Client: This site mixes exposed aromatic rings and methionines with charged side chains, so a binder must cover greasy surface while accommodating polar groups. The target is a PAS fold-4 domain-containing protein from an unclassified Pedobacter, and the design is a 63-residue minibinder with three helices.

Target sequence: MYQKSFLPYYQLFDHSPVSAAILDVDRFKLEMVNEKMLELWGRSASIINLPLLDVLPELANQEYPEILKQVAKTGELWKEEGARVKLNRGGQMENVYVDYSYTPIFNKDHKASAILVMATDVTALEINRLMVAQSERNLRTLVLSAPVPMCIYKGAGFQIEVVNNLMLELGQDWQRKYLPVLQHVYHNGVPYSFIENGFQYAYTPLFDGNSGITGVCLIASRVLN

Starting binder: GLSEEEREEIDEIYEEFIRDYEEAAREYGPSVLLLYQYLRQFMRRLAKRFPAYYRRVLIEARQ

Co-folded model of the target and the binder:
């Protein structure tokens, strides 16, 4: 029998977990668009067979139409990771982060006649990266501006991640002299403090909420009276 | 409906698609890019020669 055997091959395209579309090179008409790409663009199958910029006019002032023209002209593949694209989804302009590629499809004359677009929505991954980077900058700022000697050690190797000038003014002996305390606090996950030469040295374990101890914070405070 | 001759022509177009893709996959290795290129060629032929059938199949495939 003839017709049912074709359907599985089309469904491999249409139900692929990766967003995909095929554009001709003339007006970038949407010859094929799978379900994941329709979801990514926030559109229905009614856009199929229409020019890309007619149905996604928000792309007109972004870099993507020019990149598509260059791929069509040169026949060279283009890829980019973590690209920010602005899309009108459900009537609202959104920033979406994508890993995408434009792969030329050649006709028998060896000229690009179509472009395969593939994309993966990595918005959640990119937002998490930005939040971690901001959190790290906030920690550095807090330590550098703290009105007390302060130092953060990272990991089991106790690499100094950040140290402020007040701590450096105490000399360099504190780094090696109290290594047993640092090891005890890190490996047992308990704070420890002591007084020496008019300063209280307080070592406090630092935790990742999910994976355990990530480092140790040292604060030195001058003891009054 | 499609006539018997029209169904036979559709079957020939489909068999060409499968044969051509399988031959290319043996030479270059199977890949999504290769499959989509041959699927596109098949779909373009089908849309040109049998537009009403083509639209019906797409609706069915998207169920």
């Amino acid at each position: 029998m003839y017709q049912k055997s074709f359907l599985p091959y089309y469904q491999l395209f249409d139900h692929s977990p990766v967003s995909a579309a095929i554009l001709d090179v003339d007006r970038f008409k949407l010859e094929m668009v799978n379900e994941k790409m329709l979801e990514l663009w926030g559109r229905s199958a009614s856009i199929i067979n229409l020019p890309l910029l007619d149905v996604l006019p928000e792309l007109a002032n972004q870099e993507y139409p020019e990149i598509l023209k260059q791929v069509a002209k040169t026949g060279e593949l283009w890829k980019e990771e973590g690209a920010r694209v602005k899309l009108n989804r459900g009537g609202q302009m959104e920033n979406v982060y994508v890993d995408y590629s434009y792969t030329p499809i050649f006709n028998k004359d060896h000229k690009a006649s179509a472009i395969l677009v593939m994309a993966t929505d990595v918005t959640a991954l990119e937002i998490n990266r930005l939040m971690v980077a901001q959190s790290e900058r906030n920690l550095r700022t807090l330590v550098l501006s703290a009105p007390v000697p302060m130092c953060i050690y990272k990991g089991a190797g106790f690499q100094i991640e950040v140290v402020n000038n007040l701590m450096l003014e105490l000399g360099q002996d504190w780094q090696r002299k109290y290594l047993p305390v640092l090891q005890h606090v890190y490996h047992n996950g308990v704070p420890y403090s002591f007084i020496e030469n008019g300063f209280q040295y307080a070592y406090t374990p630092l935790f990742d909420g999910n994976s355990g101890i990530t480092g140790v914070c040292l604060i030195a405070s001058r003891v009054l009276n | 409906g499609l006539s018997e001759e029209e169904r036979e022509e559709i079957d020939e177009i489909y068999e060409e698609f499968i044969r051509d893709y399988e031959e290319a996959a043996r030479e270059y290795g199977p890949s999504v890019l290769l499959l989509y290129q041959y699927l596109r060629q098949f779909m373009r032929r089908l849309a040109k020669r049998f537009p009403a059938y083509y639209r019906r199949v797409l609706i069915e495939a998207r169920q």

Consultant: All the structures and outcomes here are computed, not measured, and real binding may differ. Each trial is compared with the parent sequence, meaning the best design up to that point.

Client: The binder's Leu39, in helix 2, rests against target Tyr9 and Met32. Its loop residue Arg62 hydrogen-bonds to target Tyr10 and touches Ala45. Does Leu39Phe + Arg62Asp improve recognition of the target?

Consultant: No, predicted recognition worsens greatly, and no reliable bound arrangement emerges. The ring may crowd the interface, or the reversed charge may be unwelcome, but the two swaps cannot be separated here.

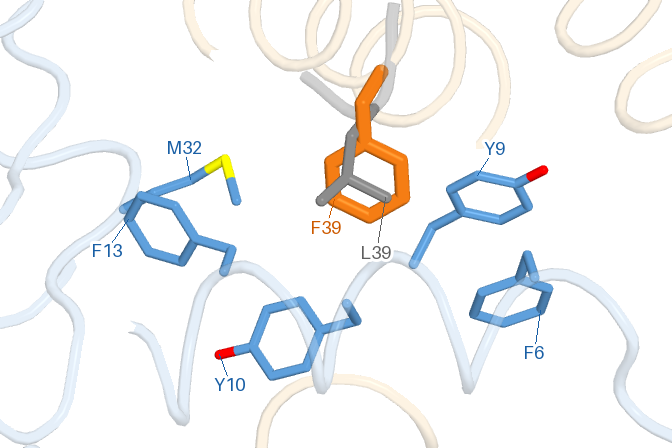
Leu39Phe beside target Phe6, Tyr9, Tyr10, Phe13 and Met32, with the old side chain gray, the new one orange and the target's residues blue. Each close-up shows one of several predicted models, with close polar atoms joined by dashes; a bond that most other predictions lack is treated as absent in the text.

Client: How does Leu39Met, at that same contact with target Tyr9 and Met32, compare with the parent sequence?

Consultant: It probably matches it, so leucine stays. The modelled methionine keeps both partners and adds target Phe6, Tyr10 and Phe13, while binder Met43 loses target Met32. A flexible hydrophobic chain seems to fit, though touching more residues brings no evident gain.

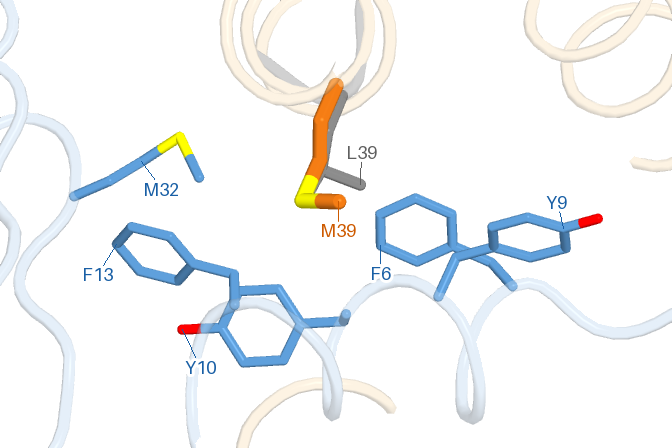
Leu39Met among target Phe6, Tyr9, Tyr10, Phe13 and Met32.

Client: Binder Tyr36, also in helix 2, lies against target Phe13 and Leu116. How's binding affected by Tyr36Phe?

Consultant: It isn't, really, according to the prediction, and the swap is not kept. Phenylalanine retains only target Phe13. Elsewhere, binder Tyr54 and the backbone of binder Ala61 gain hydrogen bonds to target Asn49 and His15, respectively, while binder Val32 leaves target Met118. The hydroxyl appears dispensable.

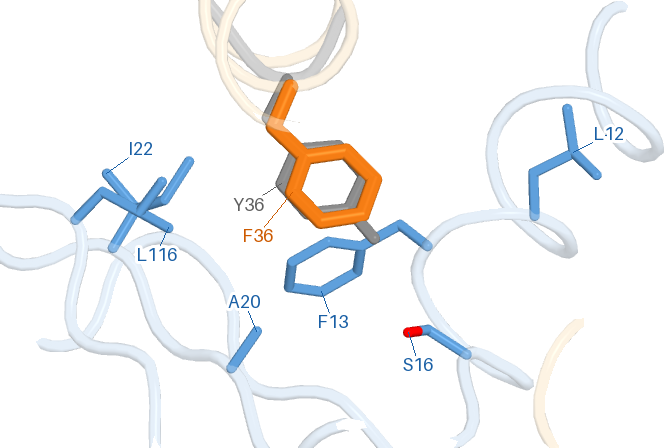
Tyr36Phe with target Leu12, Phe13, Ser16, Ala20, Ile22 and Leu116.

Client: If Leu39Ala shortened the side chain that meets target Tyr9 and Met32, would binding suffer?

Consultant: Yes, binding is expected to suffer badly. The binder can no longer be placed with confidence. Alanine suits a helix, but its lone methyl group probably leaves hydrophobic space unfilled that leucine or methionine can occupy.

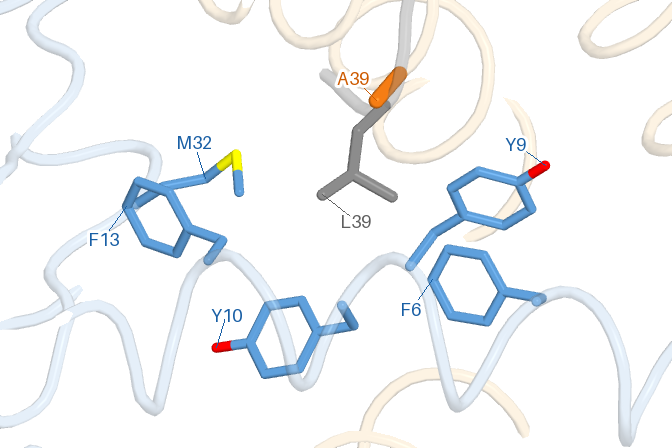
Leu39Ala facing target Phe6, Tyr9, Tyr10, Phe13 and Met32.

Client: Binder Asp11, in helix 1, has no consistent target partner, whereas Leu39 has target Tyr9 and Met32. Any binding penalty from Asp11Glu + Leu39Lys?

Consultant: Yes, a large predicted penalty, with no dependable complex to inspect. Burying lysine's charge among hydrophobic side chains is a plausible cause, although this trial does not isolate it.

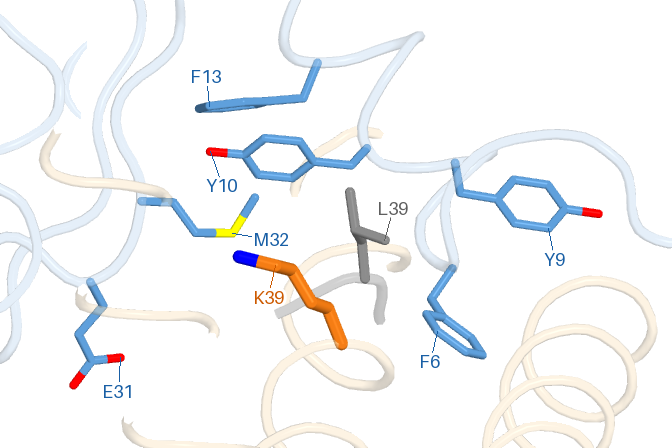
Leu39Lys with target Phe6, Tyr9, Tyr10, Phe13, Glu31 and Met32.

Client: In helix 2, binder Gln37 touches target Ile105, and binder Arg40 lies on target Ile22 and Met32 while forming a salt bridge with Glu31. True or false: Gln37Ser + Arg40Ile would favor binding.

Consultant: False; predicted binding is about the same, and the parent sequence stands. Serine only grazes target Ile105, while isoleucine contacts target Ile22, Glu31, Met32 and Ile105. Binder Arg44 gains hydrogen bonds to target Ser113, and binder Val32 and Leu33 lose target Met118 and Leu116, respectively. The new contacts may offset the losses, including the salt bridge.

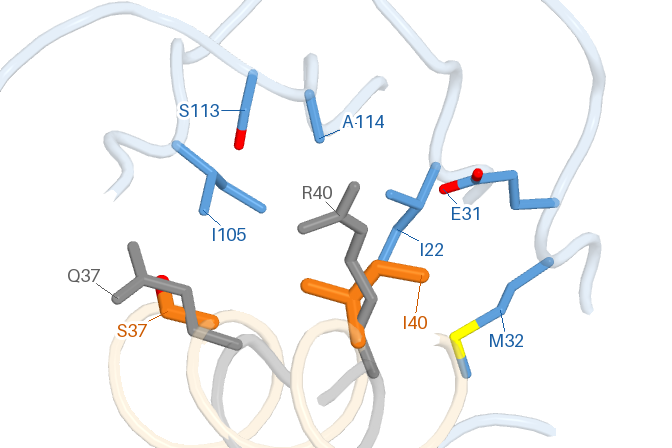
Gln37Ser + Arg40Ile near target Ile22, Glu31, Met32, Ile105, Ser113 and Ala114.

Client: Back at the leucine against target Tyr9 and Met32, does Leu39Pro improve recognition?

Consultant: No, recognition is predicted to be far worse, and the binder's placement becomes uncertain. Proline lacks the backbone amide hydrogen that a helix relies on, so it probably distorts helix 2 as well as removing leucine's packing.

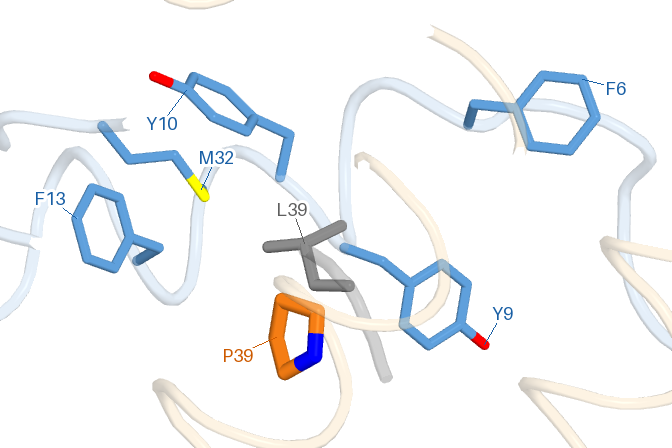
Leu39Pro opposite target Phe6, Tyr9, Tyr10, Phe13 and Met32.

Client: Binder Phe42, in helix 2, meets target Phe6. Evaluate Phe42Leu against the parent sequence.

Consultant: It is expected to outperform it, and becomes the new parent sequence. Leucine still meets target Phe6, while binder Tyr14 loses its hydrogen bond to the backbone of target Ser5, and binder Arg62 leaves target Ala45. The contacts don't explain the gain; perhaps a smaller side chain fits more comfortably beside the target's ring.

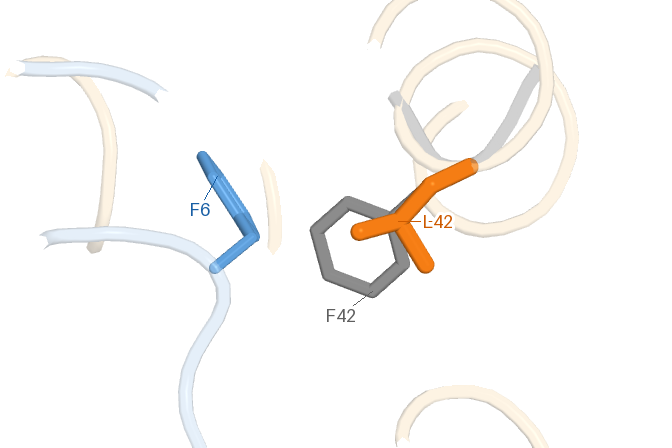
Phe42Leu next to target Phe6.

Client: In this parent sequence, binder Asp11 hydrogen-bonds to target Gln3. How's binding affected by Asp11Glu alone?

Consultant: Hardly at all in the prediction, so aspartate stays. Glutamate gives up that bond and just brushes target Lys4, suggesting that the bond matters little. This also points toward lysine as the trouble in Asp11Glu + Leu39Lys, though the background differs.

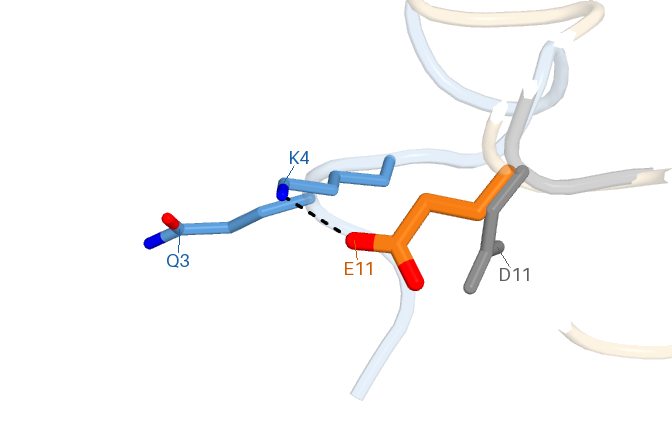
Asp11Glu near target Gln3 and Lys4.

Client: Binder Met43, in helix 2, now contacts target Phe6, Tyr10 and Met32, and binder Leu58, in helix 3, contacts target Phe6 and Tyr10. With Met43Phe + Leu58Ile, would binding suffer?

Consultant: No, predicted binding actually improves, and both swaps enter the parent sequence. Phenylalanine keeps methionine's partners, while isoleucine only skims target Tyr10. The binder shifts, bringing its Tyr14, Phe17 and Ile18 onto target Gln3, Phe6 and Ser5, respectively. Binder Tyr14 leaves target Lys4 and Ser5, and binder Glu15 loses its salt bridge to that lysine. The new ring may suit its aromatic neighbors, or the shift may seat helix 1 better, but neither swap can take the credit alone.

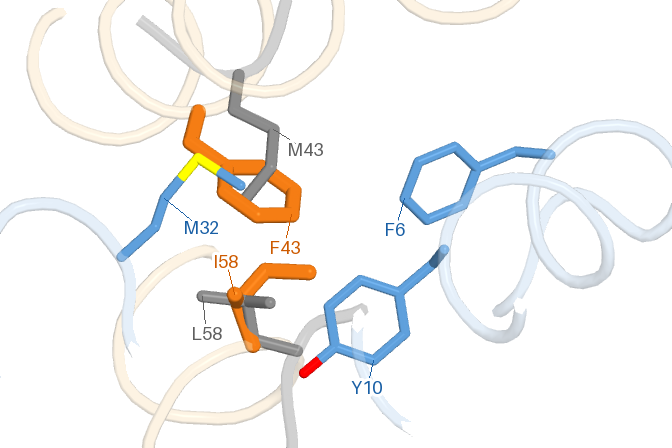
Met43Phe + Leu58Ile with target Phe6, Tyr10 and Met32.

Client: Binder Glu22, in helix 1, hydrogen-bonds to target Tyr9. Any binding penalty from Glu22Leu?

Consultant: Yes, the computed penalty is large, so glutamate stays. Leucine finds no lasting partner, and the binder moves, undoing the packing just gained by its Tyr14, Phe17 and Ile18. Binder Asp11 and Glu15 engage target Lys4, and binder Tyr36 hydrogen-bonds to target Ser16, apparently without compensating. Glutamate's bond to the tyrosine probably helps position helix 1, something a hydrocarbon side chain cannot reproduce.

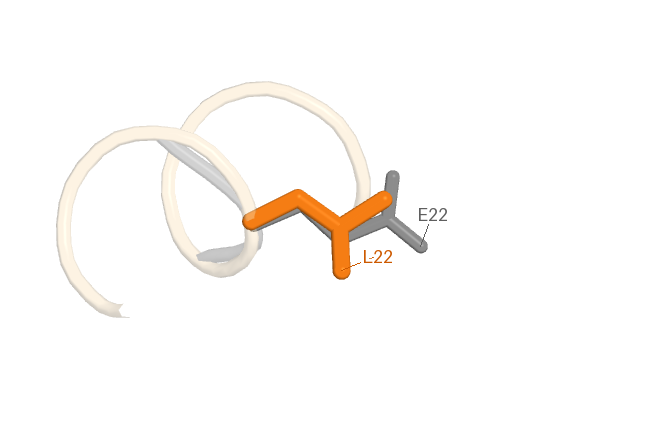
Glu22Leu, with the old binder overlaid on the new pose and no target residue near enough to draw.

Client: Binder Ile58 makes only glancing contact with target Tyr10. True or false: relative to the parent sequence, Ile58Phe would favor binding.

Consultant: True, as modelled, and the swap is carried forward. The ring nestles against target Tyr2, Phe6 and Tyr10. Binder Val57 gains target Met1 and binder Arg62 regains target Ala45, although binder Leu39 loses target Tyr10. A broad, flat side chain likely spans this aromatic cluster better than isoleucine can.

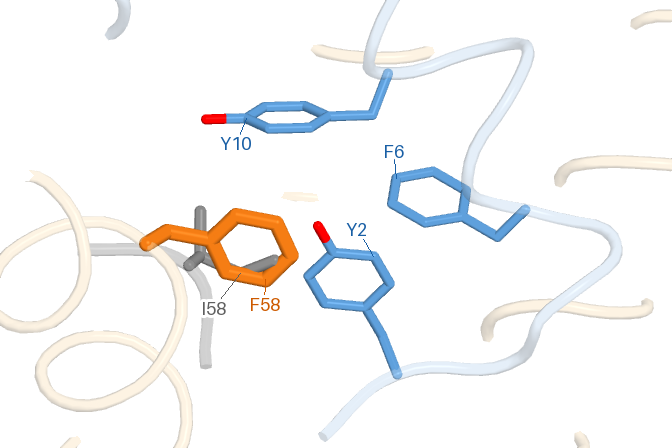
Ile58Phe among target Tyr2, Phe6 and Tyr10.

Client: Next door in helix 3, binder Ile59 leans on target Ile48. Does Ile59Val improve recognition?

Consultant: No; predicted recognition is essentially unaffected, and isoleucine is retained. Valine still reaches target Ile48, so the extra carbon seems unnecessary for this contact.

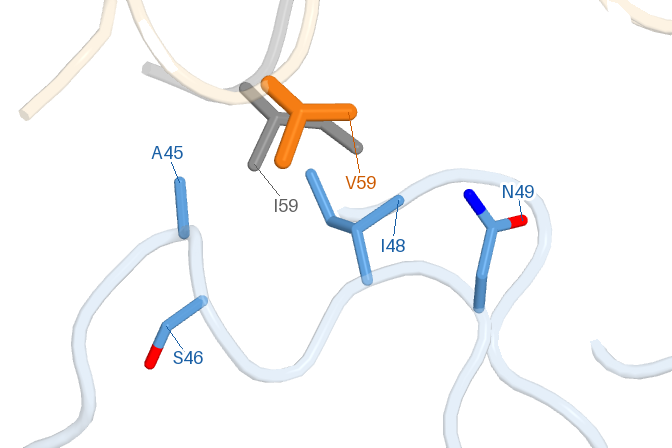
Ile59Val beside target Ala45, Ser46, Ile48 and Asn49.

Client: Binder Leu33, in helix 2, sits against target Thr103. How does Leu33Gln compare with the parent sequence?

Consultant: It probably performs about equally, so the swap is not adopted. The modelled glutamine lightly touches target Leu116 and Met118 instead. This position may be exposed enough to water to accept a polar group.

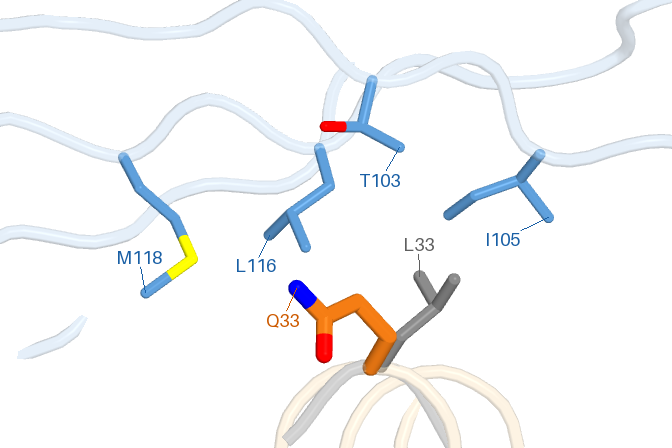
Leu33Gln with target Thr103, Ile105, Leu116 and Met118.

Client: Binder Phe58 contacts target Tyr2, Phe6 and Tyr10. How's binding affected by Phe58Leu, which restores the starting residue?

Consultant: Negatively, and by a large predicted margin, so phenylalanine stays. Leucine scarcely reaches target Tyr10. Binder Tyr14 loses target Tyr2 and Gln3, and binder Ile18 loses target Ser5, though binder Leu39 and Ala61 pick up target Tyr9 and Tyr10, respectively. With both leucine and isoleucine trailing phenylalanine in this background, the ring's reach and shape probably matter more than hydrophobicity alone.

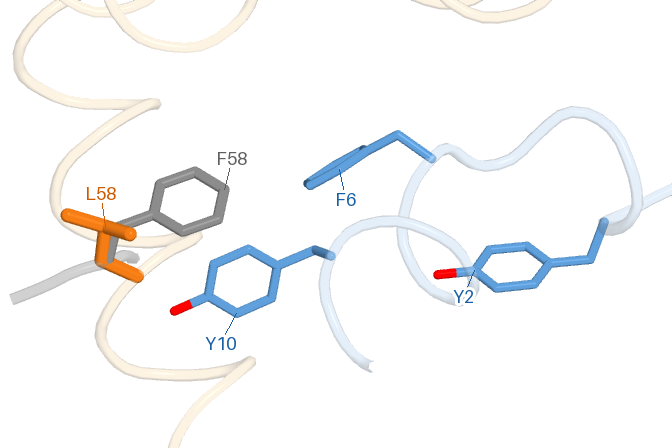
Phe58Leu facing target Tyr2, Phe6 and Tyr10.

Client: Which design comes out best overall?

Consultant: The one carrying Phe42Leu + Met43Phe + Leu58Phe relative to the start. It is predicted to be far better than the starting binder, and its interface is modelled with confidence.

Final binder: GLSEEEREEIDEIYEEFIRDYEEAAREYGPSVLLLYQYLRQLFRRLAKRFPAYYRRVFIEARQ

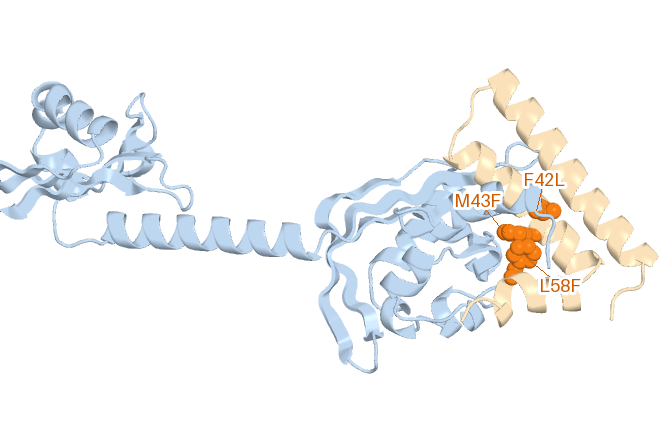
The whole final complex, with the target pale blue, the binder pale orange and the side chains that differ from the start as orange spheres.

Client: So what does this target want from a binder?

Consultant: The predictions favor well-fitted hydrophobic packing over target Tyr2, Phe6, Tyr9, Tyr10, Phe13 and Met32. On the binder, that means leucine or methionine at 39, leucine over phenylalanine at 42, and phenylalanine at 58. Phenylalanine at 43 fits too, though its support comes from a paired swap. They also favor glutamate at 22, hydrogen-bonded to target Tyr9, with binder Tyr14, Phe17 and Ile18 packed along the target's N-terminal stretch.

Binder positions 11, 33, 36 and 59 tolerate the swaps tried, as do 37 and 40 together. The predictions argue against alanine or proline at 39, leucine at 22, and trading the ring at 58 for leucine or isoleucine. Lysine or phenylalanine at 39 and aspartate at 62 are suspect as well, though each appears only in a pair. In the final model, binder Arg62 forms salt bridges with target Asp14 and Glu35, which suggests keeping a positive charge there.